User: The target is an SMI1/KNR4 family protein from Pseudomonadota.

Target sequence: MAKFELYAAEQLPQGFEFPAEIKDFAATGKHPDLGPWWFIDANSRAGKLAYSARQHDGRNLIPFAKVDDGRGDVACFDGDDLSGDPKVLMLVLDDSGRSYSFTNFSQWKAAALKDAAN

Starting minibinder sequence: SEKAIEELRRIAESLGARVAEVEPGKNRTIVFLYFPNADISEVISRFREESLKLSLKYPRARIFVWVEFESGKLVEAGTGKFALRRFLRRQ

In silico complex, binder last:
Amino acid sequence: MAKFELYAAEQLPQGFEFPAEIKDFAATGKHPDLGPWWFIDANSRAGKLAYSARQHDGRNLIPFAKVDDGRGDVACFDGDDLSGDPKVLMLVLDDSGRSYSFTNFSQWKAAALKDAAN
Amino acid sequence: SEKAIEELRRIAESLGARVAEVEPGKNRTIVFLYFPNADISEVISRFREESLKLSLKYPRARIFVWVEFESGKLVEAGTGKFALRRFLRRQ
């Protein structure tokens, strides 16, 4: 499994903390098969584009995963949530008007696993 | 998969794009496209239709396509098994 980088402290809102589980996934490269969902490496072109694209949204978004099944949605942590277990807000890149969120990383991961199973 | 990437490149270029980057990977290849001076809606609709046809021809390919427009807008056009699966579910 491939390790990936999360965004560096200078790219993050003050006081923001990634959930422990995604930090472990990033550091070890060990995580469940999430099917069409994949974690964004912050140092890749995809990570740089996601970071740039979030600036057009108006919310304080921190991207961490993207789906490759034609939706193109980017899962992001809510950078205004400083609890250490932040909400997941979806960056929807099409013009569909879809908007959805998850209470935290675990709930997003559960949904991603359901997508993988289907 | 080299054939699928080459055909995808040809399709994108025929619609006015250039391939900005190709990132190979173990589980998937990521293709980044740039479309200058284009009608976003029409170009994306046509590109997605052709990408789906390519998914039928190369169903084992896993090519993720991220499309950037001159305006800064980003969209996705996937190809391969997950894009095909999503299309079939929407029937």

Advisor: All structures here are computed, so every effect on binding is a prediction rather than a measurement.

User: What do the binder substitutions p.Glu68Asp, p.Ala77Phe and p.Phe82Glu do together?

Advisor: They are expected to enhance affinity greatly, and this variant becomes the incumbent, the design to build on and compare against. On strand 3, the shorter Asp68 settles against target Leu49. On helix 3, Glu82 trades the ring's contacts with target Gly35, Pro36 and Asp69 for a hydrogen bond to the target's Gly70 backbone. Phe77 on strand 4 makes no lasting contact. Elsewhere, binder Arg28 and Arg62 engage target Asp68. No single substitution can take the credit.

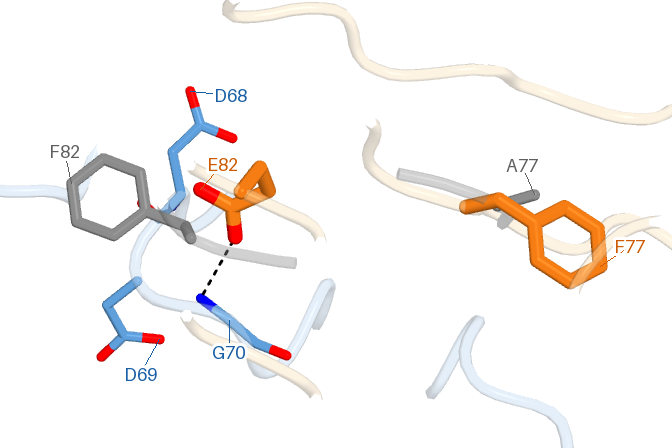
Binder p.Phe82Glu and p.Ala77Phe with target Asp68, Asp69 and Gly70, showing old side chains in gray (overlaid on the new pose), new ones in orange and target residues in blue. Only one of the repeated predictions is pictured each time, with dashes for its possible hydrogen bonds; the description keeps to bonds found in a majority of the models.

User: How about p.Phe32Ile with p.Glu82His?

Advisor: This pair is expected to reduce affinity, so the incumbent stays. On strand 2, Phe32 lies across Arg45, Ala46 and Leu49 of a target helix, whereas isoleucine misses Ala46. Binder His82 touches target Asp69 but gives up the bond to Gly70. Either loss could matter.

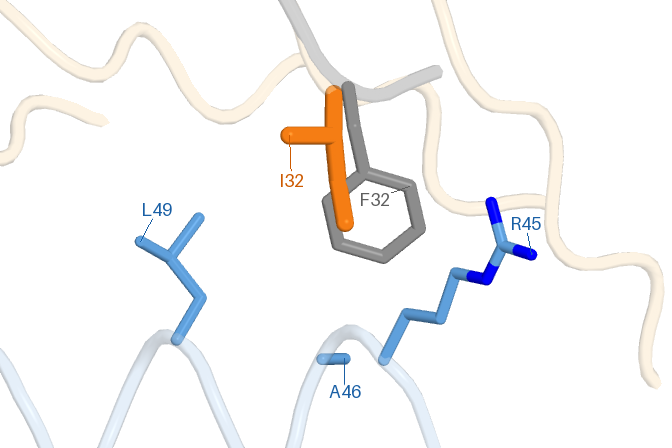
Binder p.Phe32Ile with target Arg45, Ala46 and Leu49.

User: And p.Phe32Val with p.Arg89Gln?

Advisor: A large reduction in affinity is expected, and neither is kept. Valine also misses target Ala46, while Gln89 on helix 3 loses arginine's hydrogen bond to the target's Asp69 backbone. Small branched side chains probably cover the target helix less well than a ring, though neither replacement of binder Phe32 occurs alone.

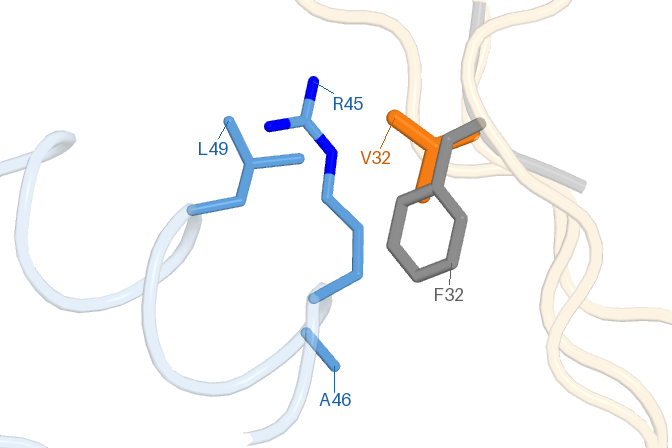
Binder p.Phe32Val with target Arg45, Ala46 and Leu49.

User: What does p.Thr79Val do?

Advisor: It is expected to enhance affinity and joins the incumbent. Neither residue at this strand 4 position holds a contact with the target, so contacts don't explain the gain. Valine replaces a hydroxyl with a methyl group, which might suit the binder's own fold.

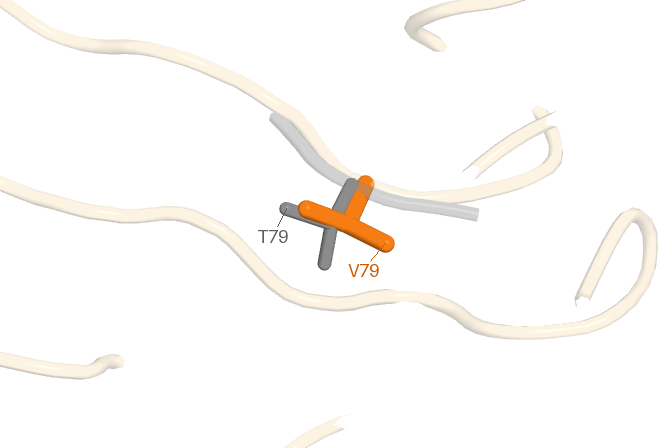
Binder p.Thr79Val, with no target residue near enough to draw.

User: What about p.Leu74Phe, p.Arg85Ser and p.Arg89Leu?

Advisor: Together they are expected to reduce affinity and are dropped. Phe74 on strand 4 adds target Leu91 to its neighbors Leu49 and Leu93, but binder Trp66 loses touch with that Leu93. On helix 3, Ser85 forfeits a hydrogen bond to the target's Asp69 backbone, and Leu89 loses a glancing contact there. The larger ring apparently doesn't compensate.

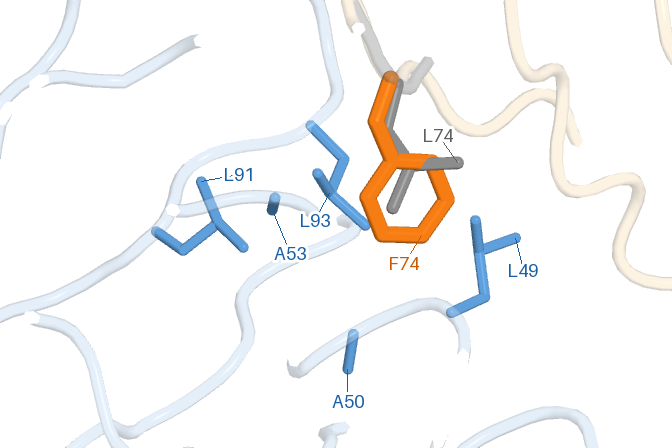
Binder p.Leu74Phe with target Leu49, Leu91 and Leu93.

User: How do p.Ile30Leu and p.Arg85Leu fare?

Advisor: Predicted affinity is essentially unchanged, and the incumbent stands. On strand 2, Leu30 rests against target Trp38 just as isoleucine does. Binder Leu85 loses the hydrogen bond to target Asp69, suggesting that this bond contributes little.

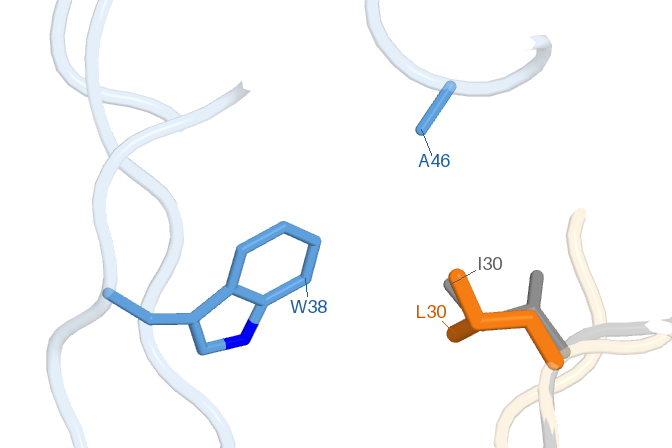
Binder p.Ile30Leu with target Trp38 and Ala46.

User: And p.Ile44Arg?

Advisor: It is expected to leave affinity about the same and is not adopted. Ile44 on helix 2 touches target Asp95; arginine forms a salt bridge with it and a hydrogen bond to the target's Leu93 backbone. However, the binder shifts, and its Trp66 loses target Ala50 and Leu93 while gaining Trp38. Gains and losses may cancel.

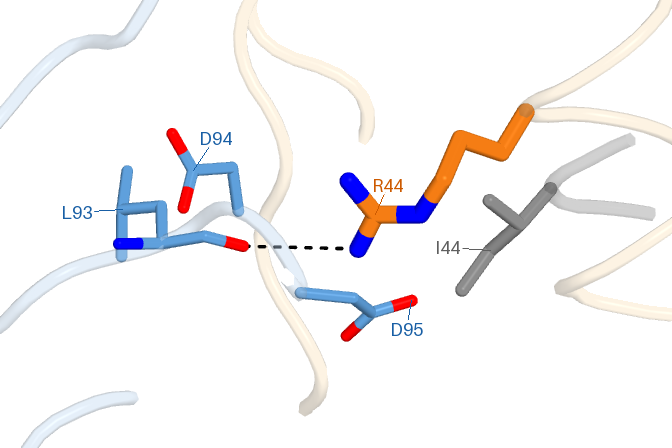
Binder p.Ile44Arg with target Leu93, Asp94 and Asp95.

User: What happens with p.Arg62Lys, p.Lys73Ile and p.Arg85Ser?

Advisor: The variant is expected to reduce affinity and is set aside. Lys73 on strand 4 lies against target His56 and pairs with Asp95, and isoleucine does neither. Binder loop position 62 only grazes target Asp68 either way, and Ser85 loses the seemingly dispensable bond to target Asp69. That makes losing Lys73 the likeliest cause.

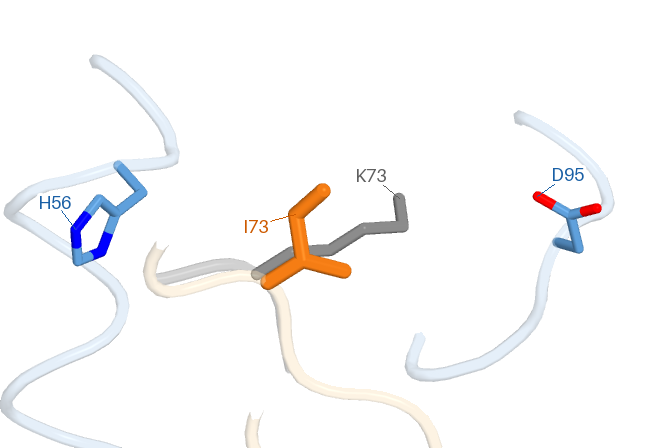
Binder p.Lys73Ile with target His56 and Asp95.

User: What about p.Ala17Gly with p.Ala83Phe?

Advisor: Enhanced affinity is expected, and both enter the incumbent. Binder position 17 is in a loop and 83 is on helix 3, and neither consistently touches the target before or after. The contacts offer no explanation, and the two effects can't be separated.

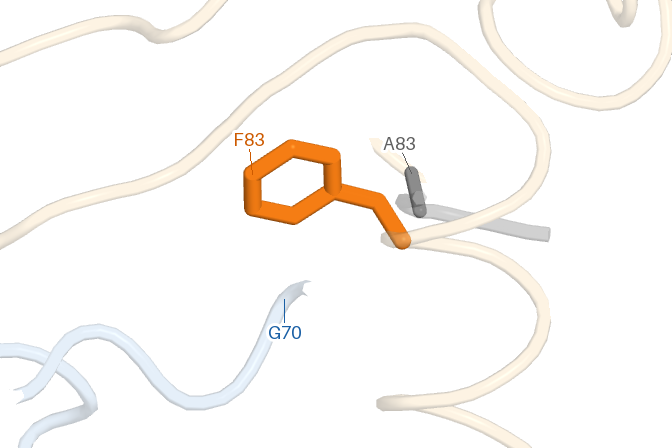
Binder p.Ala83Phe with target Gly70.

User: And p.Leu52Pro with p.Asp68Glu?

Advisor: These are expected to reduce affinity, so the incumbent holds. Binder position 68 touches target Leu49 with either acid. Position 52 has no lasting target contact, but sits in the binder's helix 2, where proline would remove a backbone hydrogen-bond donor. A disturbed helix is plausible, though the longer acid may contribute.

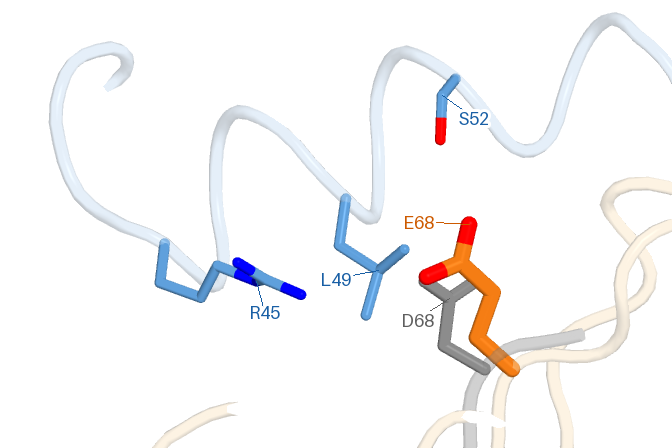
Binder p.Asp68Glu with target Arg45, Leu49 and Ser52.

User: How do p.Glu76Ser and p.Arg90Asn compare?

Advisor: They are expected to reduce affinity sharply and are discarded. Glu76 on strand 4 forms a salt bridge with target Lys66; serine loses it while retaining the backbone pairing with target Leu93. Arg90 on helix 3 holds target Asp94 by a salt bridge and a hydrogen bond, whereas asparagine merely brushes target Arg71. Both substitutions remove a complementary charge.

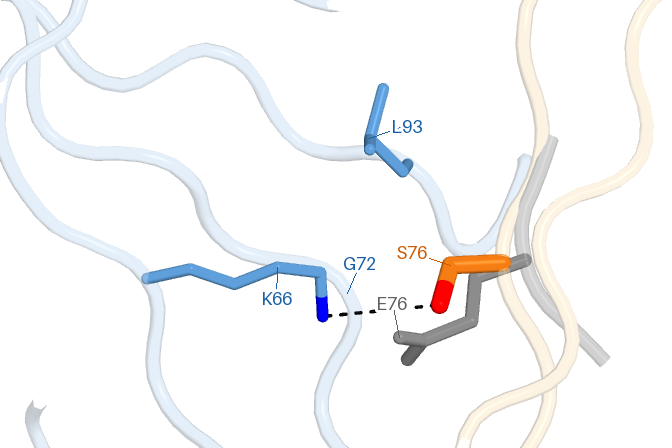
Binder p.Glu76Ser with target Lys66, Gly72 and Leu93.

User: What if p.Glu76Ser comes with p.Phe83Ala and p.Arg90Lys?

Advisor: That combination is expected to reduce affinity, leaving the incumbent in place. Binder Ser76 now hydrogen-bonds to target Lys66, without the charge pairing. Binder Lys90 is positive yet loses target Asp94, hinting that arginine's reach or shape matters. Ala83, like the phenylalanine it replaces, has no persistent target partner.

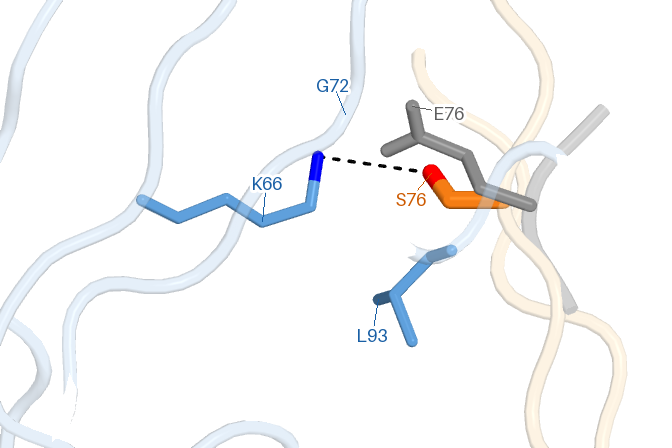
Binder p.Glu76Ser beside target Lys66, Gly72 and Leu93.

User: And p.Ala20Trp, p.Gly72Ser and p.Glu76Asn?

Advisor: Expected affinity falls steeply, and none is retained. Trp20 on strand 1 leans on target Arg45, and the backbone of Ser72 on strand 4 bonds to target His56. But Asn76 offers target Lys66 only a neutral hydrogen bond, and binder Lys73 loses its salt bridge to target Asp95. The added contacts seem a poor exchange for these charge pairs.

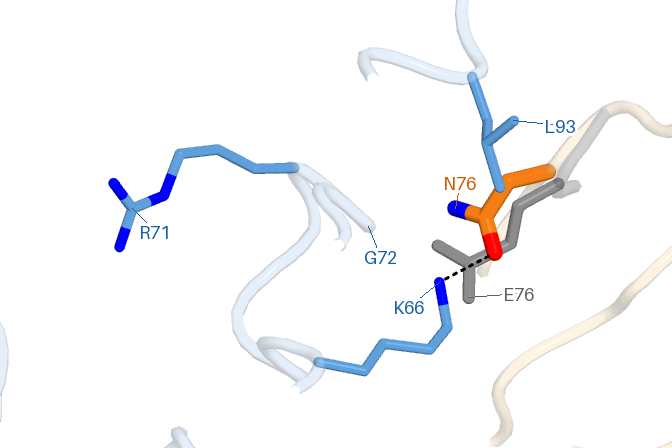
Binder p.Glu76Asn with target Lys66, Arg71, Gly72 and Leu93.

User: What does p.Glu76Ser do alone?

Advisor: By itself it is expected to reduce affinity greatly, so Glu76 stays. The backbone pairing with target Leu93 survives, but the salt bridge to Lys66 disappears and the binder shifts. Binder Arg48, Arg62 and Trp66 lose interactions with target Asp95, Asp68 and Leu93, respectively. Glutamate appears to anchor the arrangement, despite the like charge of target Asp68 nearby.

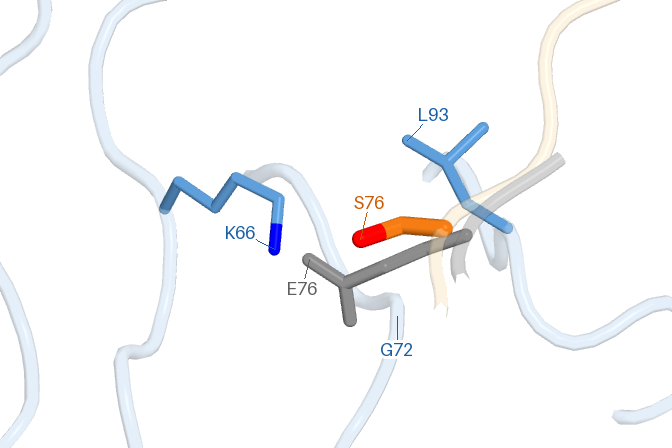
Binder p.Glu76Ser near target Lys66, Gly72 and Leu93.

User: How about p.Arg48Ile, p.Phe64Leu and p.Arg90Leu?

Advisor: Reduced affinity is expected, and the incumbent remains. Ile48 on helix 2 loses the salt bridge to target Asp95, and binder Leu90 abandons target Asp94 for a contact with Arg71. On strand 3, Leu64 still meets target Asp68. The cost probably comes from leaving the target's acidic loop with fewer positive partners.

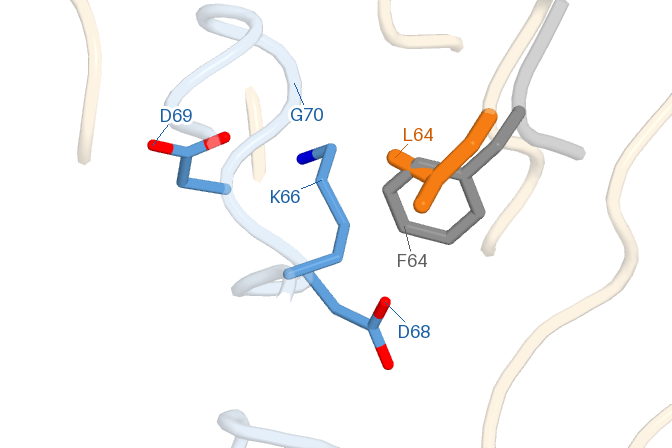
Binder p.Phe64Leu with target Lys66, Asp68, Asp69 and Gly70.

User: And p.Ala20Val with p.Val31Leu?

Advisor: No appreciable change in affinity is expected, and neither is carried forward. Binder position 20 only skims target Arg45 with either residue, and position 31 on strand 2 stays out of regular contact.

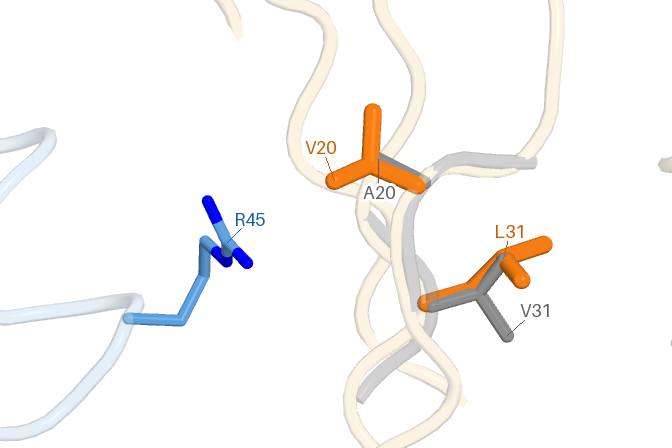
Binder p.Ala20Val and p.Val31Leu with target Arg45.

User: What comes of p.Glu21Gln, p.Phe64His and p.Arg86His?

Advisor: This variant is expected to reduce affinity substantially and is dropped. Gln21 on strand 1 still touches target Arg45 but cannot form glutamate's salt bridge. His86 on helix 3 lies against target Asp69 and Gly70, losing arginine's bond to the Gly70 backbone and its contact with Asp94. Binder His64 gains a hydrogen bond to target Lys66, apparently too little to compensate.

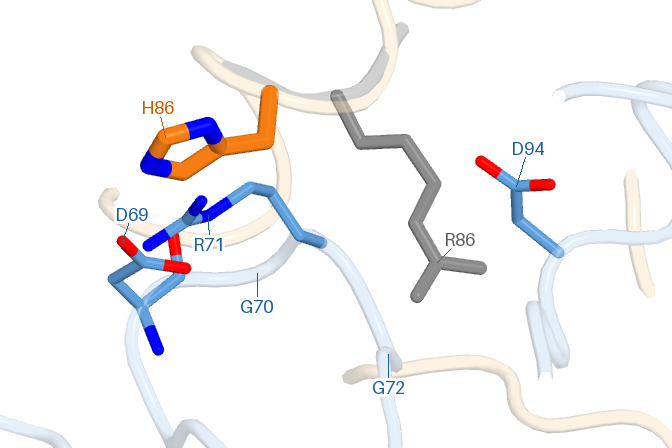
Binder p.Arg86His with target Asp69, Gly70 and Asp94.

User: What about p.Asp68Ala, p.Leu74Met and p.Arg89Leu?

Advisor: They are expected to reduce affinity greatly, so the incumbent is unchanged. Binder Ala68 still meets target Leu49, binder Met74 keeps target Leu49 and Leu93, and binder Leu89 loses only faint contacts with target Asp69 and Arg71. Such small differences don't account for so large a drop.

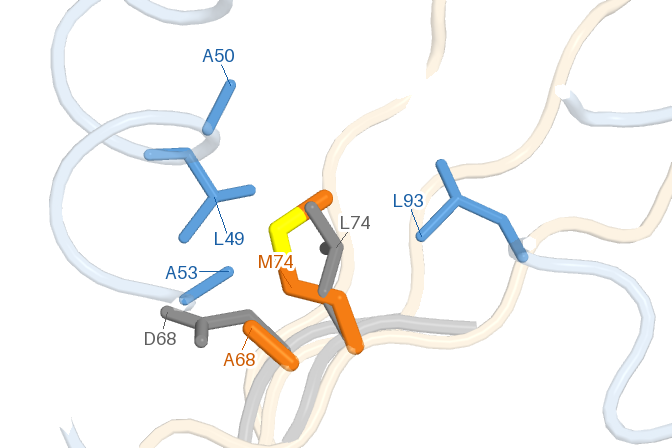
Binder p.Leu74Met and p.Asp68Ala with target Leu49, Ala50, Ala53 and Leu93.

User: Which design comes out best overall?

Advisor: The incumbent carrying p.Ala17Gly, p.Glu68Asp, p.Ala77Phe, p.Thr79Val, p.Phe82Glu and p.Ala83Phe. Together these are expected to enhance affinity greatly over the start, and the interface is modeled with confidence.

Its sequence: SEKAIEELRRIAESLGGRVAEVEPGKNRTIVFLYFPNADISEVISRFREESLKLSLKYPRARIFVWVDFESGKLVEFGVGKEFLRRFLRRQ

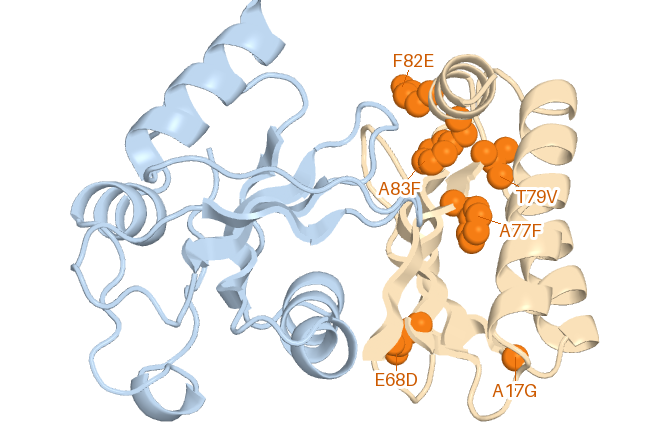
The whole final complex, with the target pale blue, the binder pale orange and side chains that differ from the start as orange spheres.

User: What does this target want from a binder?

Advisor: The predictions favor a hydrophobic sheet face surrounded by complementary charges. The clearest preference is binder Glu76, pairing with target Lys66 while its backbone bonds to Leu93. On the sheet, they favor aromatic Phe32 over target Arg45, Ala46 and Leu49, Leu74 against target Leu49 and Leu93, and isoleucine or leucine at 30 against target Trp38. Binder Trp66 is central to this face, though never varied.

Combined substitutions also point to binder Glu21 opposite target Arg45, binder Arg48 and Lys73 opposite target Asp95, and binder Arg86 and Arg90 near target Asp94. The predictions favor keeping binder Asp68 and Glu82, along with Val79 and the accompanying Gly17, Phe77 and Phe83, although these last four lack lasting target contacts.

They disfavor serine or asparagine at binder position 76, small branched residues at 32, removing the positive charges facing target Asp94 and Asp95, and probably proline in helix 2. An extra salt bridge, as with binder Arg44, need not enhance predicted affinity when other contacts give way.